# Side-chain replacements in an antibody Fv against a small acid-soluble spore protein

The starting design is an antibody Fv, with a heavy chain (HC) and a light chain (LC), set against the helices of an alpha/beta-type small acid-soluble spore protein from a Bacillota bacterium. All structures and binding outcomes here are predictions from a modeled interface, not measurements.

Target: MAKGRHVYPKARAAMERFKEEVADEMGLLDKANSIGWDNMTTKEAGLVGGEMVRRLIKKAEKDLET

Starting design: VH: EVQLQQSGAELVKPGASVKLSCTASGFDFTILSIHWVKQRPEKGLEWIGRIAPRFGNIKYDPKFQDKATITADTSSNTAYLQLSSLTSEDTAVYYCAGELFVGFDYWGQGTTLTVSS VL: DIQMTQSPASLSASVGETVTITCRASGNIGNYLAWYQQKQGKSPQLLVYNADTLEDGVPSRFSGSGSGTQYSLKINSLQPEDFGSYYCQHDIGGLPTFGGGTKLEIK

The two are predicted to dock like this:
Amino acid sequence: MAKGRHVYPKARAAMERFKEEVADEMGLLDKANSIGWDNMTTKEAGLVGGEMVRRLIKKAEKDLET
Amino acid sequence: EVQLQQSGAELVKPGASVKLSCTASGFDFTILSIHWVKQRPEKGLEWIGRIAPRFGNIKYDPKFQDKATITADTSSNTAYLQLSSLTSEDTAVYYCAGELFVGFDYWGQGTTLTVSS
Amino acid sequence: DIQMTQSPASLSASVGETVTITCRASGNIGNYLAWYQQKQGKSPQLLVYNADTLEDGVPSRFSGSGSGTQYSLKINSLQPEDFGSYYCQHDIGGLPTFGGGTKLEIK
């Protein structure tokens, strides 16, 4: 059965959880929760985002293996 | 292919310590969070803690904080679980698990630890 | 600490039947919920993450649902290979907690 479109994207929810995990591993999550993600420095946000991208590439490679 | 290979079964005496290992092959170990999970038949699965090997960040369930020590050696793609002051309650199968995205995507085969007087 | 109550503890069903396993949390876990399958003598395998998203390679007869404190795993048209144990897990606050498990026996 084809899945319908959500009002609320499922991928966004999973990405928010993933971002929190990566930030926690980097020691940045407590700061992000305290001051808000919008108030993190560009460097801090870039470091979290860069690590997320690195891992997503590896997940995509895994998902394509047959 | 990504694999987590765990060390062999251990038979140890009460009061001793043991160090279990979990070695990743197939990719760079530092892209995973490595989790340790205890399984006793009547208790199901219990999360012990995790290490983020790239950053060295470690987190424990409070129940295991005085029992377990988690470490990693990124040069050998190996995580370790050390258990101290062993009792019969520590007899279990211990799994390592890797988390790449969300959820534990990769699992080792398990190591059986038997603590016997 | 948020407790997980999984039910039923065991269940028998025939090939082709549809079954549902449930987990209830003692507090809101924000859809940070996963389901694992463990076949006898094997390691657990991830089936569902984020409450309702299937891990790649998992058959579409599996589906997760729920929100807040109540979550379910549904298995449509059971196959012989679905025999085993199933565990839910939340990871709210970065402190994963497993449910007590459900042993599924196929008649």

Binder residues carry HC or LC, and unprefixed residues belong to the target. Numbering is sequential along each chain and follows no antibody scheme.

CDR-H3 lies against a nonpolar patch formed by A14, M15, F18 and L56. CDR-H1 and CDR-H2 cover the acidic D24, E25 and E51 and the basic R54 and K58. The light chain meets K10, R17, E20, K62 and D63. Each design is built on the best so far, the incumbent, and compared with it.

## 1. HC S33H and HC L100Q

HC S33 in CDR-H1 hydrogen-bonds to E25, and HC L100 in CDR-H3 packs against R55, K58 and K59. Replacing both is predicted to be very harmful, and no reliable binding pose emerges. Glutamine may suit the aliphatic stems of those basic residues poorly, but the two effects cannot be separated.

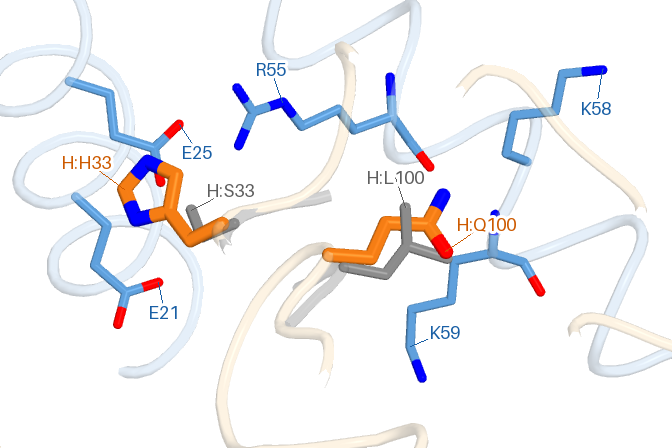
HC L100Q and HC S33H, laid onto the earlier pose near E21, E25, R55, K58 and K59, with old side chains gray, new ones orange and target residues blue. Dashes in these pictures mark polar contacts in a single prediction; some don't hold up in repeat predictions, and the text doesn't count them.

## 2. HC F55K and HC V102R

HC F55 in CDR-H2 rests on E25, M26 and E51, while HC V102 in CDR-H3 contacts R17 and F18. This pair is also predicted to be very harmful, leaving the complex without a dependable model. Both replacements put charge where a nonpolar side chain packed, which is probably costly, especially next to R17.

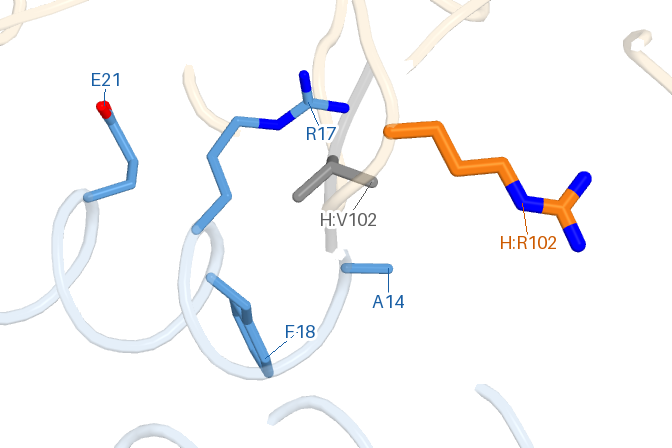
HC V102R with A14, R17, F18 and E21.

## 3. HC D28N

HC D28 in CDR-H1 only grazes R54. The change to asparagine is predicted to be harmless, and the incumbent stays. The new amide is just as peripheral, so the lost charge apparently matters little. Nearby, HC T30 exchanges its backbone hydrogen bond to R54 for a side-chain one.

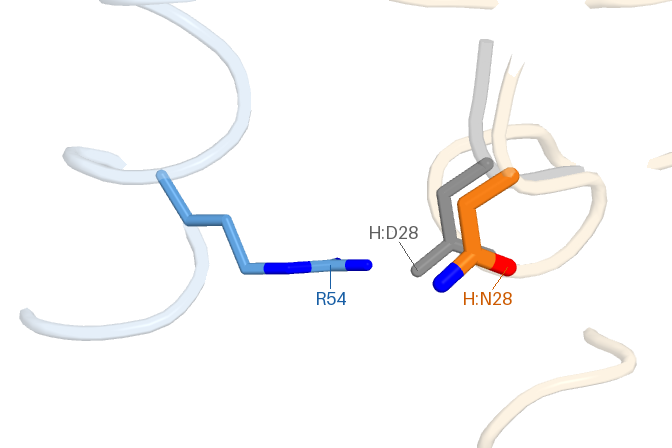
HC D28N beside R54.

## 4. HC V102L

HC V102 packs on R17 and F18. Leucine here is predicted to be helpful, and this design becomes the incumbent.

HC L102 keeps F18 and reaches A14, which HC F101 gives up. The longer nonpolar side chain likely fills the patch better. The surroundings shift too: the HC I31 backbone bonds to R55, and HC D105 pairs with K59 and packs on K62. Hydrogen bonds from the HC T30 backbone to R54 and from LC Y32 to E20 disappear.

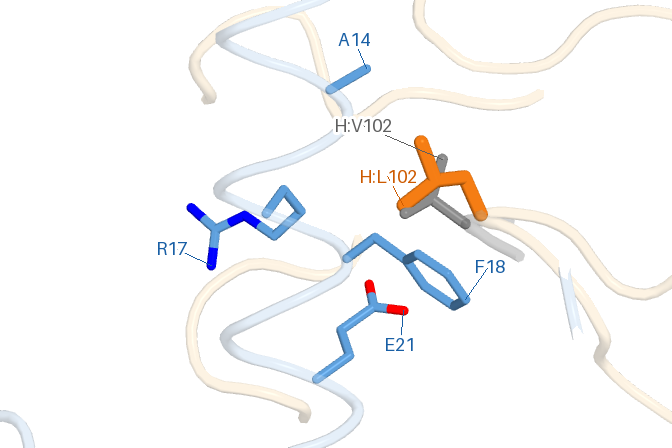
HC V102L with A14, R17, F18 and E21.

## 5. HC S33H and LC N50W

HC S33 bonds to E25, and LC N50 in CDR-L2 now only brushes K10 and A14. The combination is predicted to be harmful and is dropped. Yet HC H33 keeps the bond and packs on E25, while LC W50 spreads over K10, A13, A14 and R17. The contacts do not explain the loss, though they show that more contact need not improve a design.

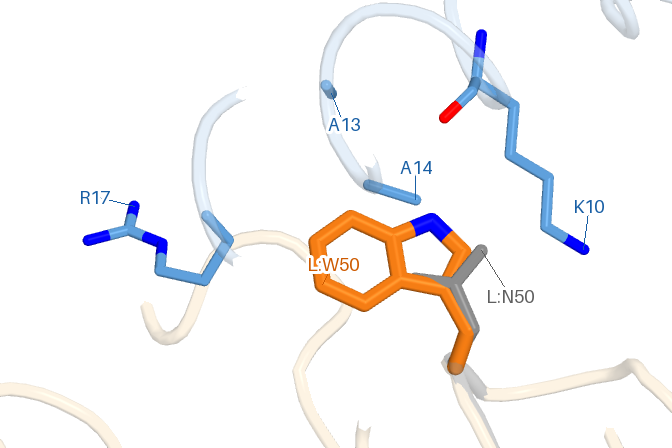
LC N50W with K10, A13, A14 and R17.

## 6. HC S33T and HC N57G

Both old residues engage E25, HC S33 by a hydrogen bond and HC N57 in CDR-H2 by packing. Together the replacements are predicted to be harmless, and neither is kept. HC T33 retains a hydroxyl, bonds to E25 and R55, and packs on E25. HC G57 hardly reaches E25, and HC F55 loses it, so gains and losses may cancel.

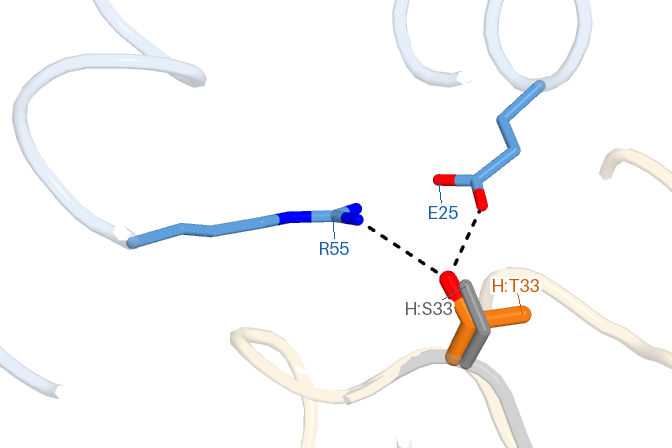
HC S33T with E25 and R55.

## 7. HC F101Y

HC F101 in CDR-H3 sits against M15, F18, L56 and K59. Adding a hydroxyl is predicted to be harmless, so phenylalanine remains. The tyrosine ring covers the same residues and its hydroxyl finds no target partner, which plausibly explains the tie. The HC I31 backbone bond to R55 is lost.

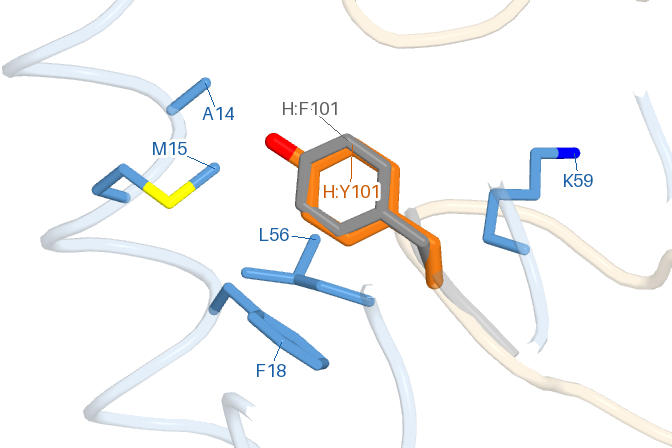
HC F101Y with A14, M15, F18, L56 and K59.

## 8. HC Y106K

HC Y106, at the end of CDR-H3, packs on K62. A lysine here is predicted to be harmful and is rejected. It makes no lasting target contact, and HC D105 lets go of K59 and K62, although light-chain links to R17 and E20 return. Positive charge is probably unwelcome beside these target lysines.

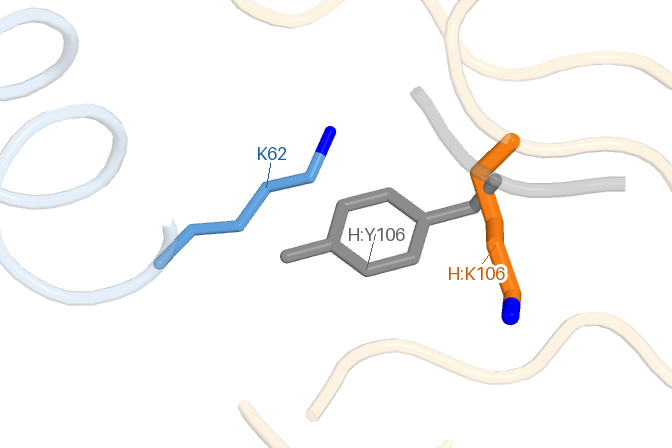
HC Y106K beside K62.

## 9. HC Y106Q

The same tyrosine against K62 now becomes glutamine. This replacement is predicted to be harmless, leaving the incumbent in place. HC Q106 scarcely contacts K62, but HC D105 moves its salt bridge there from K59. The ring thus seems dispensable, which points to charge as the problem with lysine.

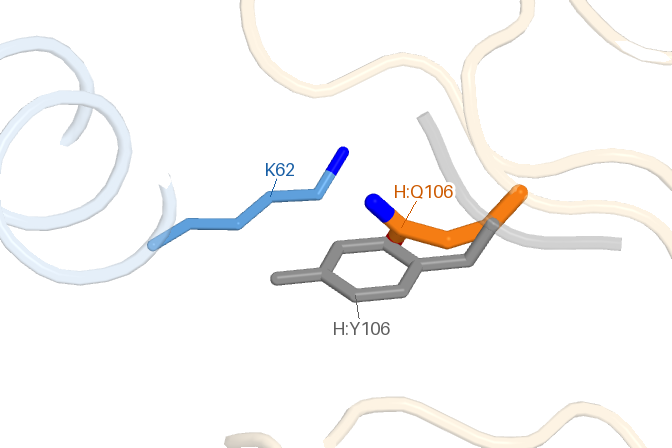
HC Y106Q beside K62.

## 10. HC I31Y and LC P96R

HC I31 in CDR-H1 packs on R54, R55 and K58 and bonds to R55 through its backbone. LC P96 in CDR-L3 has no stable target contact. The pair is predicted to be helpful, and both replacements enter the incumbent.

HC Y31 lies on R54 and K58 but leaves R55. LC R96 forms a salt bridge with E21, as does HC R50. The HC T30 backbone regains R54, while HC D105 loses K59. Supplying positive partners for E21, which began close to the acidic HC E99 and LC D91, is a plausible benefit, though neither replacement is tested alone.

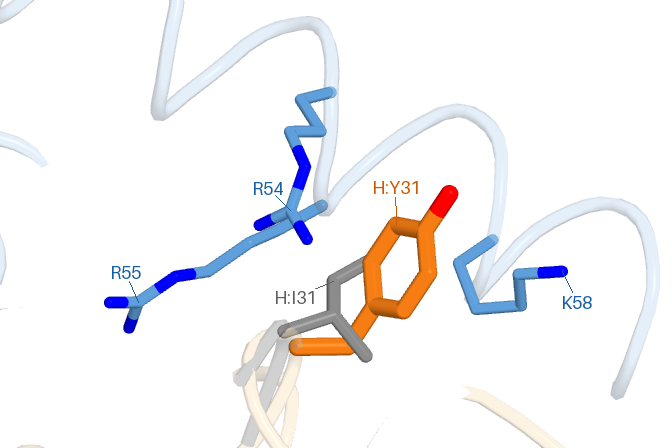
HC I31Y with R54, R55 and K58.

## 11. HC F101I and LC Y32Q

HC F101 contacts M15, F18, L56 and K59, and LC Y32 in CDR-L1 rests on R17. Removing both rings is predicted to be harmless, but is not adopted. HC I101 trades M15 for R55 and LC Q32 stays on R17, while HC F27 takes over K62 from HC Y106. Nonpolar bulk appears sufficient at HC 101.

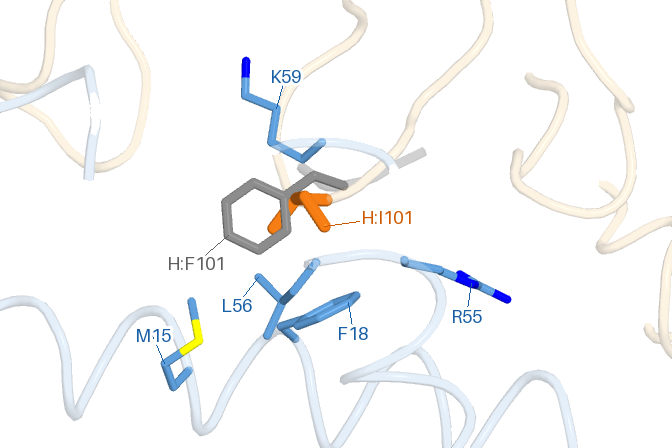
HC F101I with M15, F18, R55, L56 and K59.

## 12. HC T30Q and LC R96L

HC T30 in CDR-H1 bonds to R54 through side chain and backbone, and LC R96 pairs with E21. Their joint replacement is predicted to be very harmful and is discarded. Neither new residue holds on to the target. HC R50 also loses E21, and packing lapses between HC R54 and target R54 and between HC L100 and K59. The lost polar anchors are the likely cause, in unknown proportion.

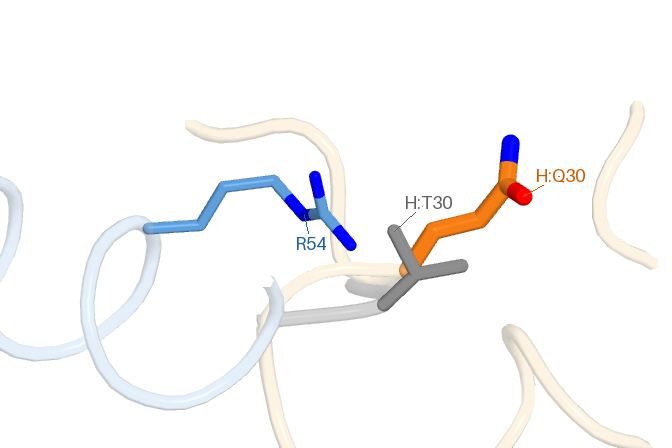
HC T30Q beside R54.

## 13. HC L100P and HC L102D

HC L100 lies along R55, K58 and K59, and HC L102 covers A14, R17 and F18. Exchanging both leucines is predicted to be very harmful, and the model settles on no trustworthy pose. Proline may distort CDR-H3, and aspartate would bring charge to a largely nonpolar patch. Either could suffice.

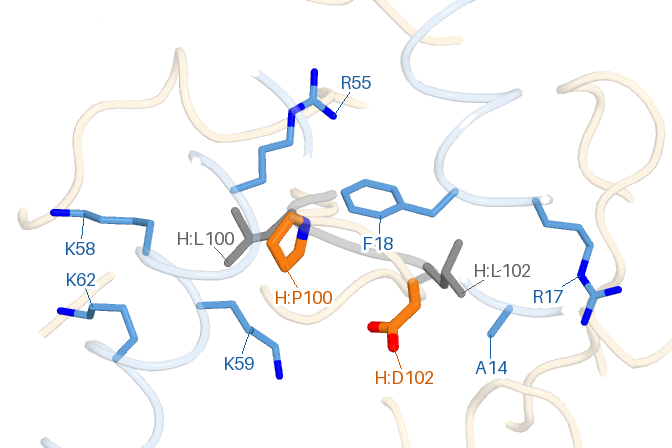
HC L100P and HC L102D with A14, R17, F18, R55, K58, K59 and K62.

## 14. LC N31D

LC N31 in CDR-L1 makes no persistent target contact. Aspartate is predicted to be harmless and is not retained. It also stays clear of the target, apparently too far from R17 to pair with it.

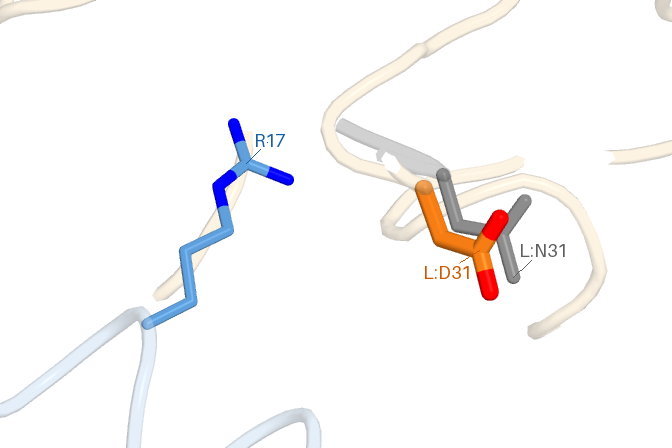
LC N31D with R17.

## 15. HC R54K and LC N31K

HC R54 in CDR-H2 pairs with E51 and packs on target R54 despite their like charges, while LC N31 is unengaged. The two lysines are predicted to be harmless, and the incumbent stands. HC K54 preserves the salt bridge, though its packing and the HC T30 side-chain bond to R54 go. LC K31 finds no partner. Either basic side chain seems adequate opposite E51.

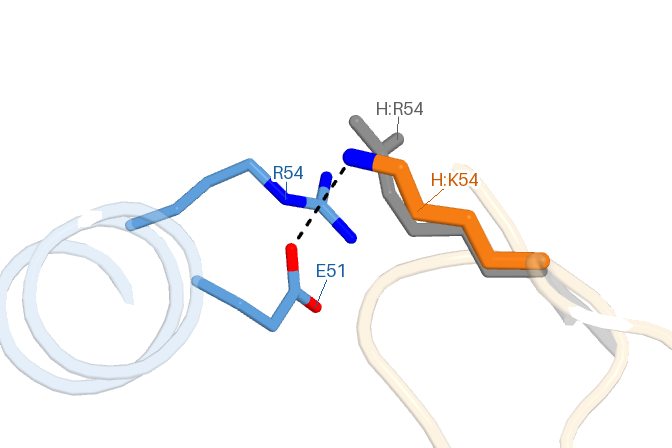
HC R54K with target E51 and R54.

## 16. HC F101Y

This replacement recurs on the current incumbent, where HC F101 still meets M15, F18, L56 and K59. Again it is predicted to be harmless and is left out. The contacts are unchanged, suggesting that the hydroxyl is tolerated but unused.

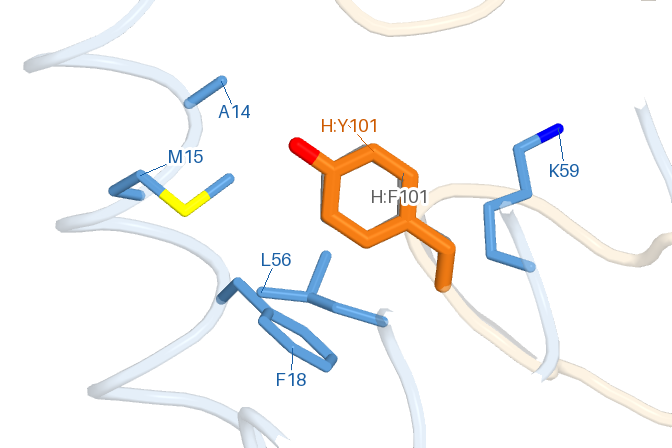
HC F101Y among A14, M15, F18, L56 and K59.

## 17. HC Y31P and HC Y106G

HC Y31 packs on R54 and K58, and HC Y106 on K62. Losing both tyrosines is predicted to be harmful, so they stay. HC P31 keeps K58 and gains a backbone bond to R55 but no longer covers R54, and HC G106 is almost out of reach of K62. HC D105 gains links to K59 and K62, while HC T30 loses its backbone bond to R54 and HC L102 leaves R17. Reduced packing or altered loop shape may be responsible.

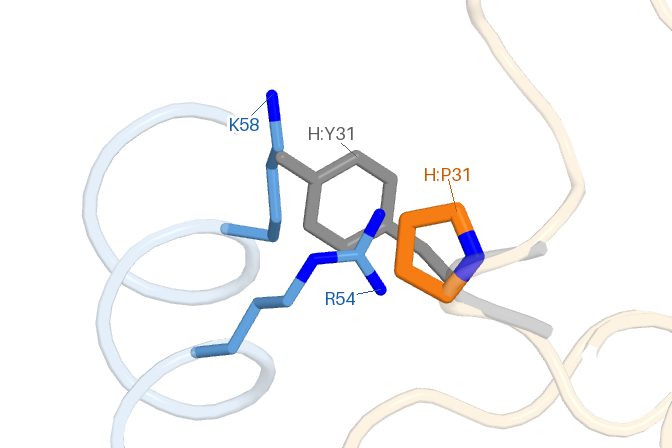
HC Y31P with R54 and K58.

## 18. LC Y32R and LC D56N

LC Y32 packs on R17. LC D56 in CDR-L2 bonds to T66 but presses against the like-charged D63. This pair is predicted to be helpful and yields a new incumbent.

LC R32 stays on R17, despite sharing its charge, and forms a salt bridge with E20. LC N56 keeps the T66 bond, packs on D63 and T66, and bonds to the D63 backbone. LC D91 is no longer close to E21. Better charge matching probably accounts for the gain, which cannot be assigned to one replacement.

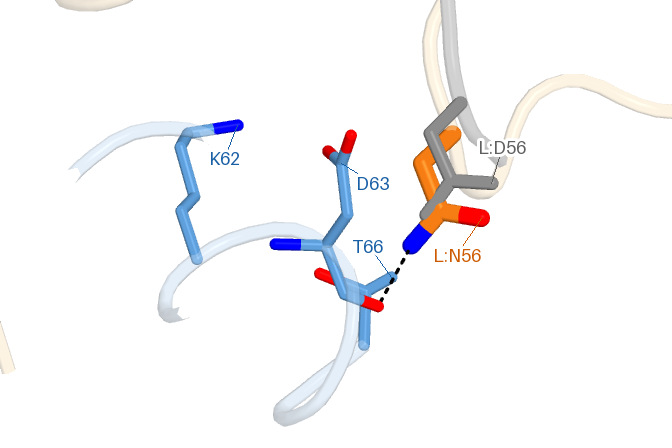
LC D56N with K62, D63 and T66.

## The best design and what the target favors

Design 18 is the best overall. It carries HC I31Y, HC V102L, LC Y32R, LC D56N and LC P96R, has a confidently modeled interface, and is predicted to bind far better than the start.

Final design: VH: EVQLQQSGAELVKPGASVKLSCTASGFDFTYLSIHWVKQRPEKGLEWIGRIAPRFGNIKYDPKFQDKATITADTSSNTAYLQLSSLTSEDTAVYYCAGELFLGFDYWGQGTTLTVSS VL: DIQMTQSPASLSASVGETVTITCRASGNIGNRLAWYQQKQGKSPQLLVYNADTLENGVPSRFSGSGSGTQYSLKINSLQPEDFGSYYCQHDIGGLRTFGGGTKLEIK

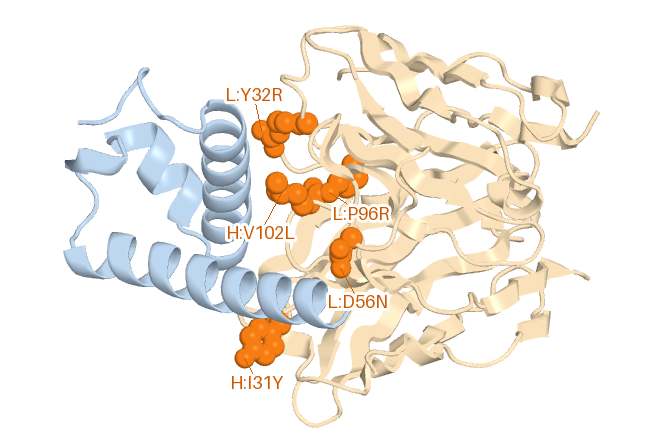
The final complex, with the target pale blue, the binder pale orange and side chains that differ from the start as orange spheres.

The predictions favor a nonpolar CDR-H3 over A14, M15, F18 and L56 and the stems of R55, K58 and K59. Leucine suits HC 100, while phenylalanine, tyrosine or isoleucine serves at HC 101. Leucine at HC 102 is the only gain traced to a single replacement.

Around this core, the favored designs match the target's charges: arginine at LC 96 and HC 50 for E21, arginine at LC 32 for E20, a basic HC 54 for E51, and a neutral amide at LC 56 beside D63. They keep small hydroxyl side chains at HC 30 and HC 33 for R54 and E25, with aromatic packing at HC 31 and HC 55. Support for these choices comes from paired replacements and modeled contacts. The replacements tried at HC 28 and LC 31 make little difference.

The predictions argue against lysine at HC 106. Less certainly, because these changes come only in pairs, they also argue against charge at HC 55 or HC 102, glutamine or proline at HC 100, added bulk at HC 33 and LC 50, and giving up the anchors at HC 30 and LC 96.